Side-chain substitutions in a nanobody against a transaldolase family protein

The target is a transaldolase family protein from Coprobacillaceae, and the sequence used here may be just one domain of it. The site is mostly helical, with some loop residues, and mixes charged side chains with hydrophobic ones.

Target sequence: FIIDTVDLEEIKDAVEHMPIVGVTSNPSIVKRTSPAKFFDHMREIRNIIGKERSLHVQVISKDCETIVKEAHRILEEIDNQVYIKVPVSYEGVKAIKILKSEGINVTATAVYDLMQAYIGTDQ

The binder is a nanobody of 118 residues, with this starting sequence: EVQLVESGGGVVQPGRSLRLSCAASGFTLRKLIVHWVRQAPGKGLEWIGNIYRVGLTDYNPSLKSLVTISRDDSTNTLYLQMNSLRAEDTAIYYCARKKFGLPEYAYWGKGTLVTVSS

A model of the two together, with the target as the first chain:
Amino acid sequence: FIIDTVDLEEIKDAVEHMPIVGVTSNPSIVKRTSPAKFFDHMREIRNIIGKERSLHVQVISKDCETIVKEAHRILEEIDNQVYIKVPVSYEGVKAIKILKSEGINVTATAVYDLMQAYIGTDQ
Amino acid sequence: EVQLVESGGGVVQPGRSLRLSCAASGFTLRKLIVHWVRQAPGKGLEWIGNIYRVGLTDYNPSLKSLVTISRDDSTNTLYLQMNSLRAEDTAIYYCARKKFGLPEYAYWGKGTLVTVSS
Repeated sequence: FIIDTVDLEEIKDAVEHMPIVGVTSNPSIVKRTSPAKFFDHMREIRNIIGKERSLHVQVISKDCETIVKEAHRILEEIDNQVYIKVPVSYEGVKAIKILKSEGINVTATAVYDLMQAYIGTDQ
Repeated sequence: EVQLVESGGGVVQPGRSLRLSCAASGFTLRKLIVHWVRQAPGKGLEWIGNIYRVGLTDYNPSLKSLVTISRDDSTNTLYLQMNSLRAEDTAIYYCARKKFGLPEYAYWGKGTLVTVSS
């Protein structure tokens, strides 16, 4: 199981009581906190889940160049085993090609695009 | 052993240019983010900029028109080009990198002193 939470107590409970294989974060958490606080929190999650469980972090940037920079920073601040989630867009696909050519764990996600379309229609 | 050695500092007149070098050993510069930082006398550390794995760069907005970071992968050497030097650019200049999973710069050079004086 991959759980979609950044709450440390939920993650601790899940590690102890559930067969989780990873944790994923979402972009709204990145937008609501400072970079330093975000990375401190992600490192704490890594400490809880260990090396063998996956940590998935979604980029929030929209341009290819800034997506690549953000991905590199995420890896530097946490570790090289983090799965970088990149929303599927024209710029995102370009970024995925670059990151994959570097041997980085990259996942294309359509969920970000669907959420944006849903949010836009809610108005 | 991870080592970073800065060079190219010295006394320079205001308005002139200077290029600093950072020779790296024990790791490959191209495989991680590497930074330039400086410390003026009696002041805290000031981040100048960095270079990313594929050669993209970011700069401190207050310095970005005055500095350029580049890298020579064949010599594993990082460069800082500084133009239009001013007295406030007098500082010890360091290249630095993080250790994965730590928030601080874990590896530093001993620095190179730049003195801008007429």

Residues are numbered sequentially along each chain, without an antibody scheme. All structures and outcomes here are predictions from a structural model, plausible but untested by experiment.

At the start, the binder's CDR2 loop lies against target residues E65, V68, K69 and H72, reaching also to N80 and E102. CDR1 meets the target's H72 and E76, while CDR3 contacts its R43 and the stretch from L75 to N80. Each mutant is compared with the parent sequence, meaning the best design so far.

What happens with F to H at position 100? In the parent sequence, this CDR3 phenylalanine rests against target L75, E76 and N80.

Result: Predicted affinity is about the same, so the parent sequence stays. Histidine contacts target E76, D79 and N80, while binder R53 takes up the contact with target L75, which may offset the loss of the phenyl ring.

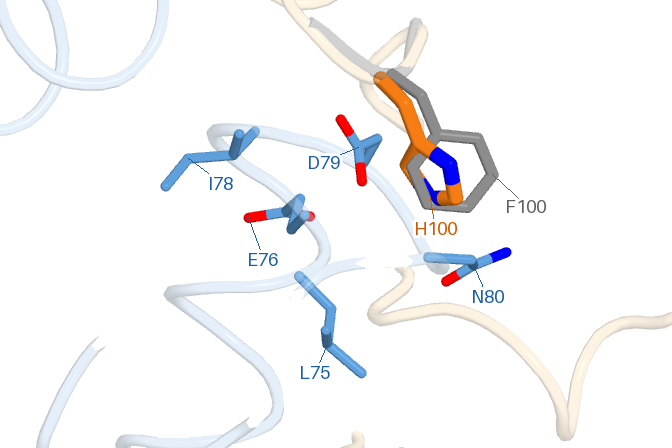
F to H at binder position 100, with the old side chain gray, the new one orange, and target L75, E76, I78, D79 and N80 blue. These views use one predicted model apiece and draw its polar contacts as dashes; a bond that most other predictions lack is treated as absent in the text.

What does T to E at position 57 do? This CDR2 threonine uses its backbone to hydrogen bond with target K69.

Result: The mutant ranks far worse and is set aside. The model cannot place it reliably, and the old contact does not explain the loss, since glutamate has the same backbone atoms. An extra negative charge beside binder D58 may disturb the loop.

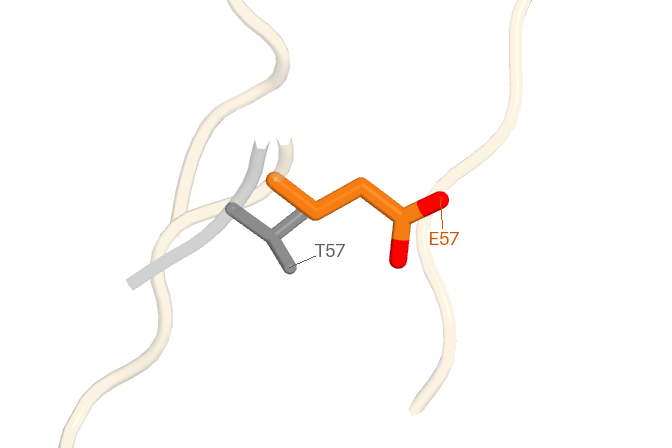
T to E at binder position 57, with no target residue near enough to be drawn.

How does F to D at position 100 fare? A short acidic side chain replaces the ring that touches target L75, E76 and N80.

Result: The predicted effect is neutral, and F100 stays. Aspartate only grazes target I78 and N80, and binder R53 again picks up target L75. Despite its contacts, the ring appears dispensable.

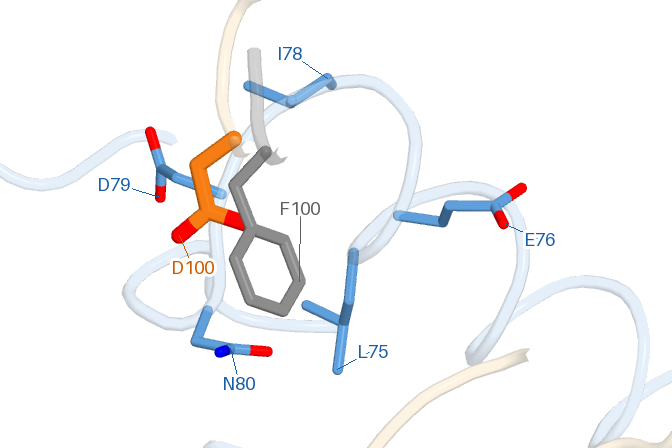
F to D at binder position 100, shown with target L75, E76, I78, D79 and N80.

What follows from R to F at position 53? This CDR2 arginine lies against target H72 and hydrogen bonds to target N80.

Result: Predicted affinity is lower, and arginine is retained. No dependable arrangement of the complex emerges. Phenylalanine has no side-chain hydrogen bond donor, so losing the link to target N80 is a plausible cause.

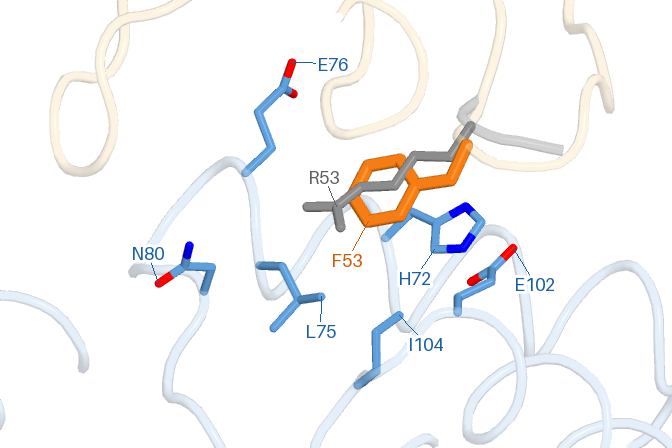
R to F at binder position 53, among target H72, L75, E76, N80, E102 and I104.

And R to Y at position 53? A ring bearing a hydroxyl now replaces the arginine that contacts target H72 and N80.

Result: Predicted affinity falls sharply, and the mutant is dropped. Its placement is uncertain, but a hydroxyl on a rigid ring seems unable to stand in for arginine's charge and flexible reach.

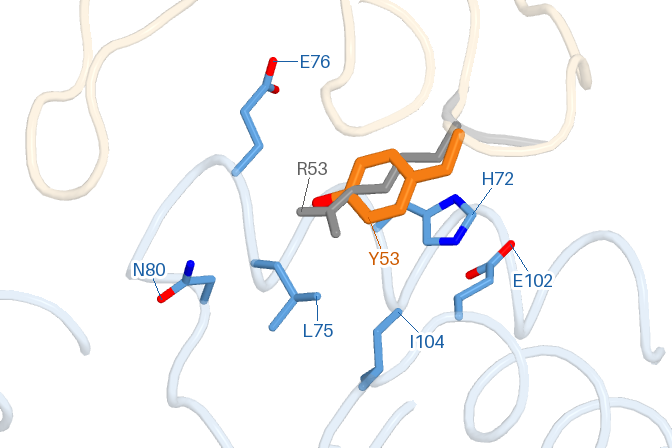
R to Y at binder position 53, among target H72, L75, E76, N80, E102 and I104.

What is the effect of G to K at position 101? The backbone of this CDR3 glycine hydrogen bonds to the backbone of target I78.

Result: The predicted effect is strongly negative, so glycine stays. The model settles on no convincing complex. Pairing backbones requires a close approach, which a side chain may obstruct.

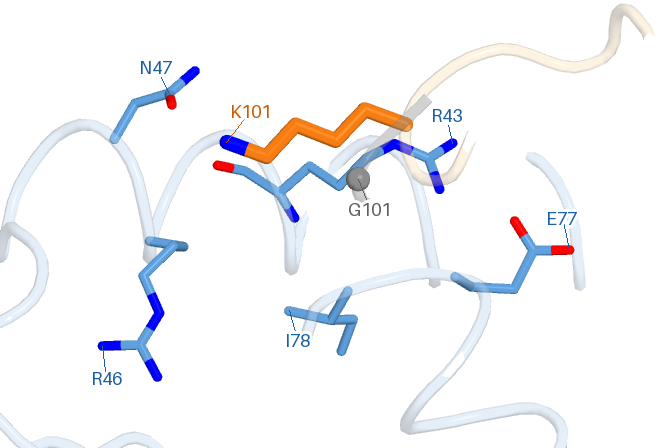
G to K at binder position 101, laid onto the parent's pose, with target R43, R46, N47, E77 and I78.

How does V to L at position 54 compare? This CDR2 valine sits against target H72 and E102.

Result: The mutant ranks far worse and is discarded, with no trustworthy geometry to inspect. Leucine is also hydrophobic but is longer and branches farther out, suggesting that size or shape matters here.

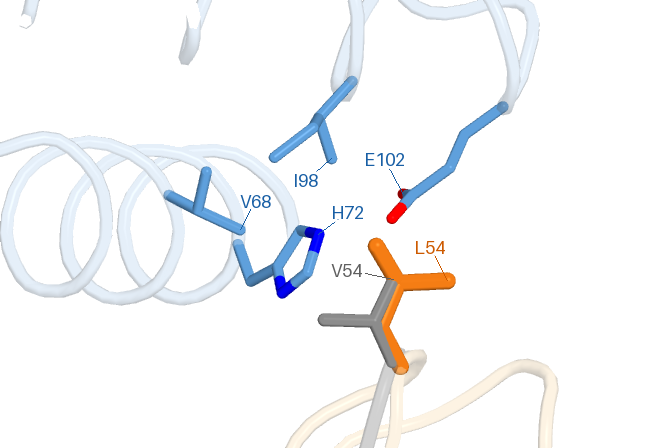
V to L at binder position 54, beside target V68, H72, I98 and E102.

What about L to R at position 56? This CDR2 leucine lies across target E65, V68 and K69.

Result: The substitution is expected to reduce affinity greatly and is not kept. Its contacts cannot be assigned with confidence. Although arginine could in principle pair with target E65, it probably covers V68 less well and brings positive charge close to K69.

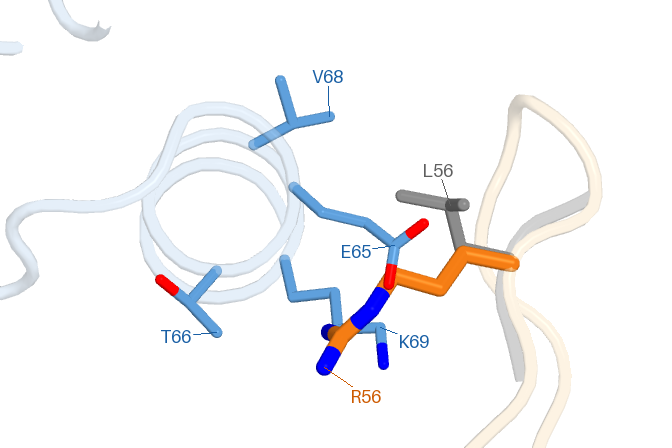
L to R at binder position 56, laid onto the parent's pose, with target E65, T66, V68 and K69.

What does V to T at position 54 do? The valine touching target H72 and E102 exchanges a methyl group for a hydroxyl.

Result: Predicted affinity falls, though less than with leucine, and valine remains. The binding geometry is again unclear. Since threonine nearly matches valine in shape, the position seems to need a side chain that is nonpolar as well as compact.

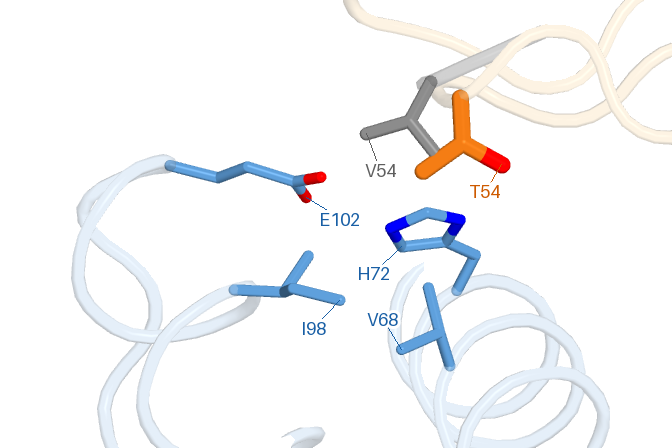
V to T at binder position 54, beside target V68, H72, I98 and E102.

What comes of K to N at position 98? This CDR3 lysine forms a salt bridge with target E77.

Result: Predicted affinity is much lower, so lysine is kept. The mutant cannot be positioned with any certainty. Asparagine is shorter and uncharged, making the loss of the salt bridge the likely reason.

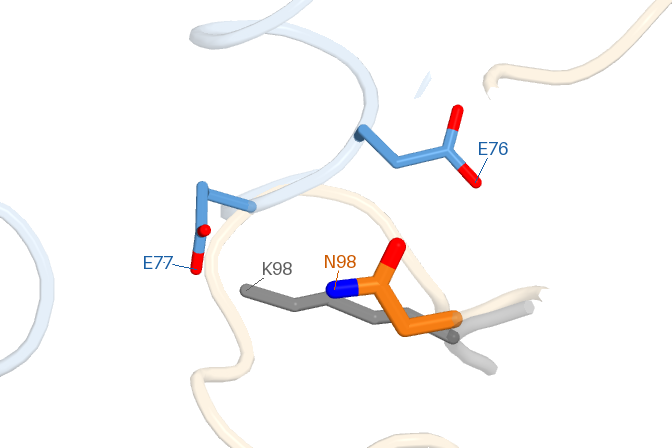
K to N at binder position 98, laid onto the parent's pose, with target E76 and E77.

How does G to Y at position 101 fare? An aromatic residue replaces the glycine whose backbone pairs with that of target I78.

Result: This mutant ranks far worse, yields no reliable complex and is dropped. With lysine and tyrosine both costly, the loop may depend on glycine's small size or on backbone angles that other residues adopt poorly.

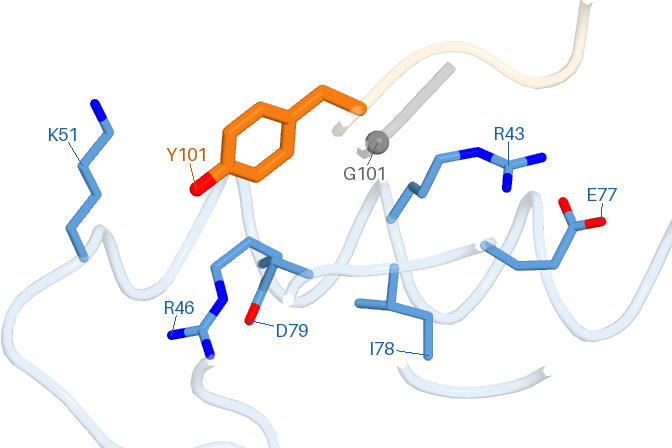
G to Y at binder position 101, with target R43, R46, K51, E77, I78 and D79.

What happens with L to Q at position 102? This CDR3 leucine only brushes target R43 and E77.

Result: Predicted affinity rises, and the mutant becomes the parent sequence. Glutamine touches the same residues just as lightly, while binder R53 gains contact with target L75. The contacts do not clearly explain the gain, though a polar amide may suit these charged surroundings better than leucine does.

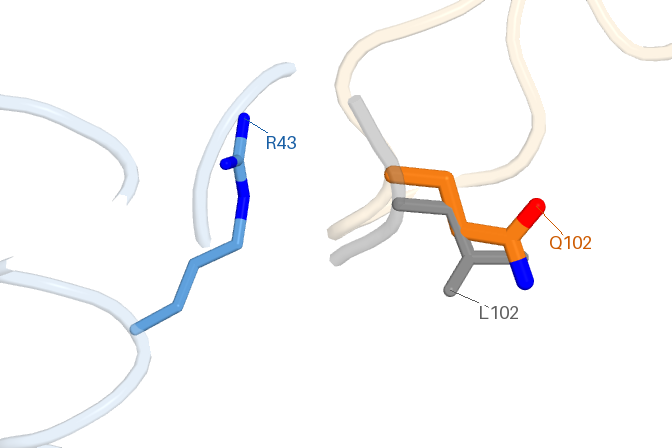
L to Q at binder position 102, near target R43.

What is the effect of L to I at position 32? This CDR1 leucine makes only glancing contact with target E76.

Result: Predicted affinity is essentially unchanged, and the substitution is not carried forward. Isoleucine is just as marginal at the interface, and presumably neither hydrocarbon side chain offers much to a carboxylate.

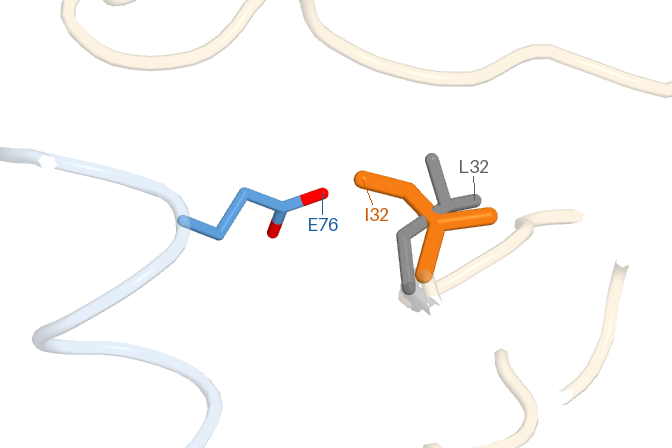
L to I at binder position 32, near target E76.

And L to R at position 32? A longer, positively charged side chain replaces the leucine that skims target E76.

Result: Predicted affinity is much higher, and R32 joins Q102 in the parent sequence. The arginine forms a salt bridge with target E76, and the backbone of binder I33 gains a hydrogen bond to that same glutamate. Binder F100 adds contact with target D79, while packing is lost between binder R53 and target L75 and between binder K98 and target E76. The gain probably comes from giving E76 a charged partner and a new hydrogen bond.

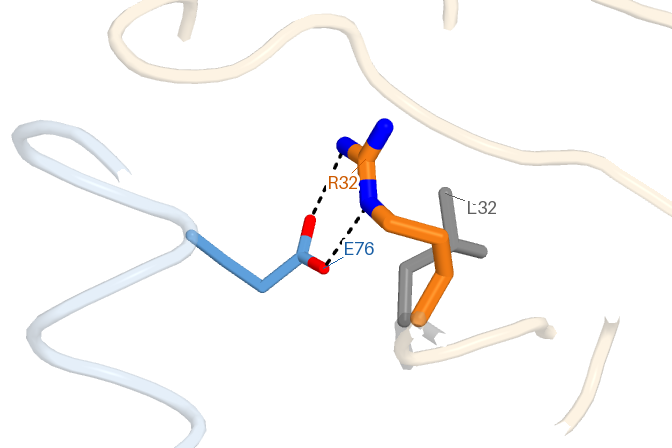
L to R at binder position 32, near target E76.

How does I to L at position 33 compare? This CDR1 isoleucine presses against target H72 and E76, and its backbone hydrogen bonds to the latter.

Result: The predicted effect is strongly negative, and isoleucine stays. The model gives no clear placement for the mutant. Because the two residues are isomers, the fit probably depends on where the side chain branches.

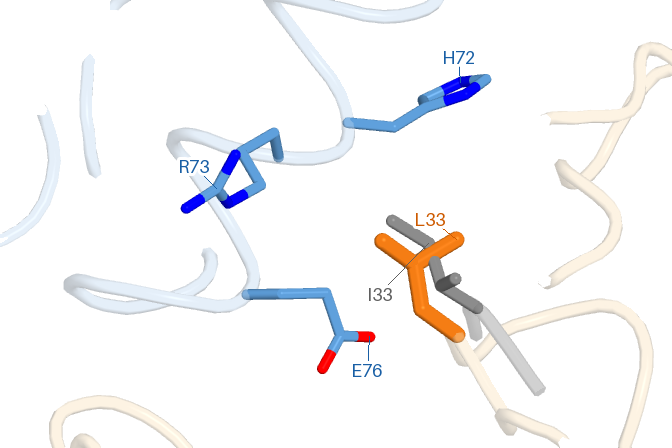
I to L at binder position 33, with target H72, R73 and E76.

What follows from R to L at position 53? In the current parent sequence, arginine rests on target H72, bonds to it through the binder backbone, and hydrogen bonds to target N80.

Result: Predicted affinity falls steeply, so the parent sequence stands. Leucine still touches target H72 but makes neither hydrogen bond. Binder V54 trades its packing against target H72 and E102 for contact with I98 and a backbone hydrogen bond to E102, and binder I33 loses its hydrogen bond to target E76. Arginine's polar contacts may therefore help hold the surrounding interface in place.

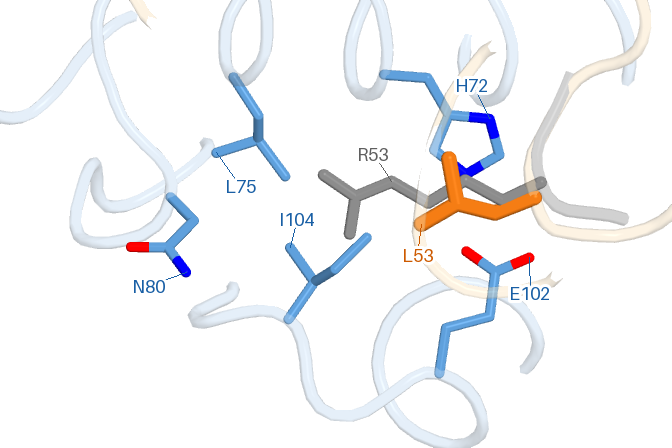
R to L at binder position 53, among target H72, L75, N80, E102 and I104.

What about R to W at position 53? A broad indole ring replaces the arginine that engages target H72 and N80.

Result: The mutant ranks far worse and is set aside. Tryptophan spreads over target H72, L75, E102 and I104, and binder K31 gains a hydrogen bond to the backbone of target E102. However, arginine's hydrogen bonds are gone, and binder V54 loses contact with target H72. Wider packing apparently does not make up for these losses.

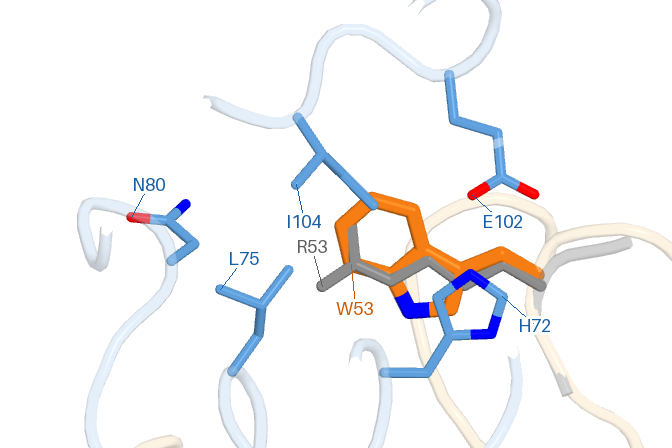
R to W at binder position 53, among target H72, L75, N80, E102 and I104.

What does Y to L at position 105 do? This CDR3 tyrosine has no consistent contact with the target.

Result: Predicted affinity holds roughly level, and tyrosine is retained. Leucine makes no lasting contact either, which probably explains the indifference.

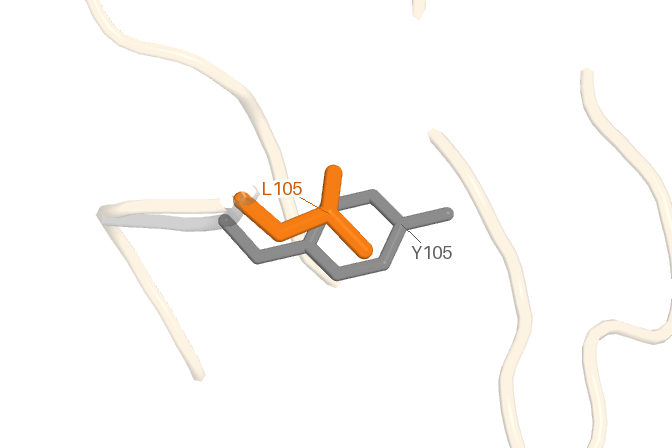
Y to L at binder position 105, with no target residue near enough to be drawn.

The best design in the series carries L to R at position 32 and L to Q at position 102. It ranks far better than the start, and its interface is predicted with moderate confidence.

Final sequence: EVQLVESGGGVVQPGRSLRLSCAASGFTLRKRIVHWVRQAPGKGLEWIGNIYRVGLTDYNPSLKSLVTISRDDSTNTLYLQMNSLRAEDTAIYYCARKKFGQPEYAYWGKGTLVTVSS

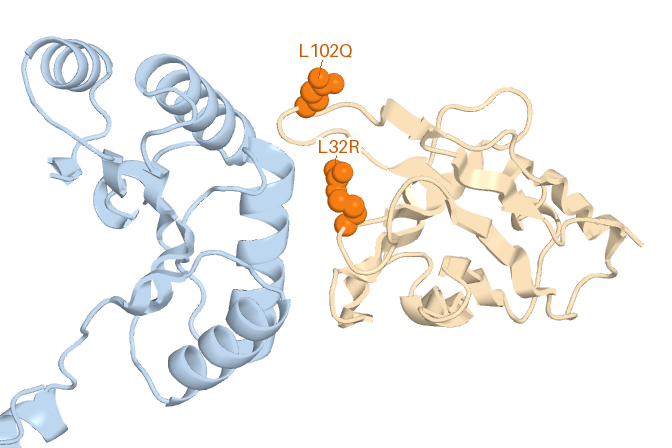
The whole final complex, with the target pale blue, the binder pale orange, and the side chains that differ from the start as orange spheres.

What, then, does this target want from a binder? The predictions favor positive side chains facing its glutamates, with binder R32 paired to target E76 and binder K98 to target E77. They favor arginine at position 53, linking target H72 and N80, and closely fitted nonpolar residues along the helix: binder I33 and V54 around target H72, and binder L56 over target V68. Binder Y52, D58 and the backbone of T57 engage target K69, although positions 52 and 58 are untested. In CDR3, glycine is preferred at position 101, where its backbone bonds in the final design to target R43 and the backbone of target E76. Glutamine ranks above leucine at position 102, while positions 100 and 105 tolerate the substitutions tried.

The predictions argue against aromatic residues or leucine at position 53, large side chains at 101, glutamate at 57, arginine at 56 and asparagine at 98. They also disfavor seemingly mild substitutions next to target H72, namely leucine at binder position 33 and leucine or threonine at 54.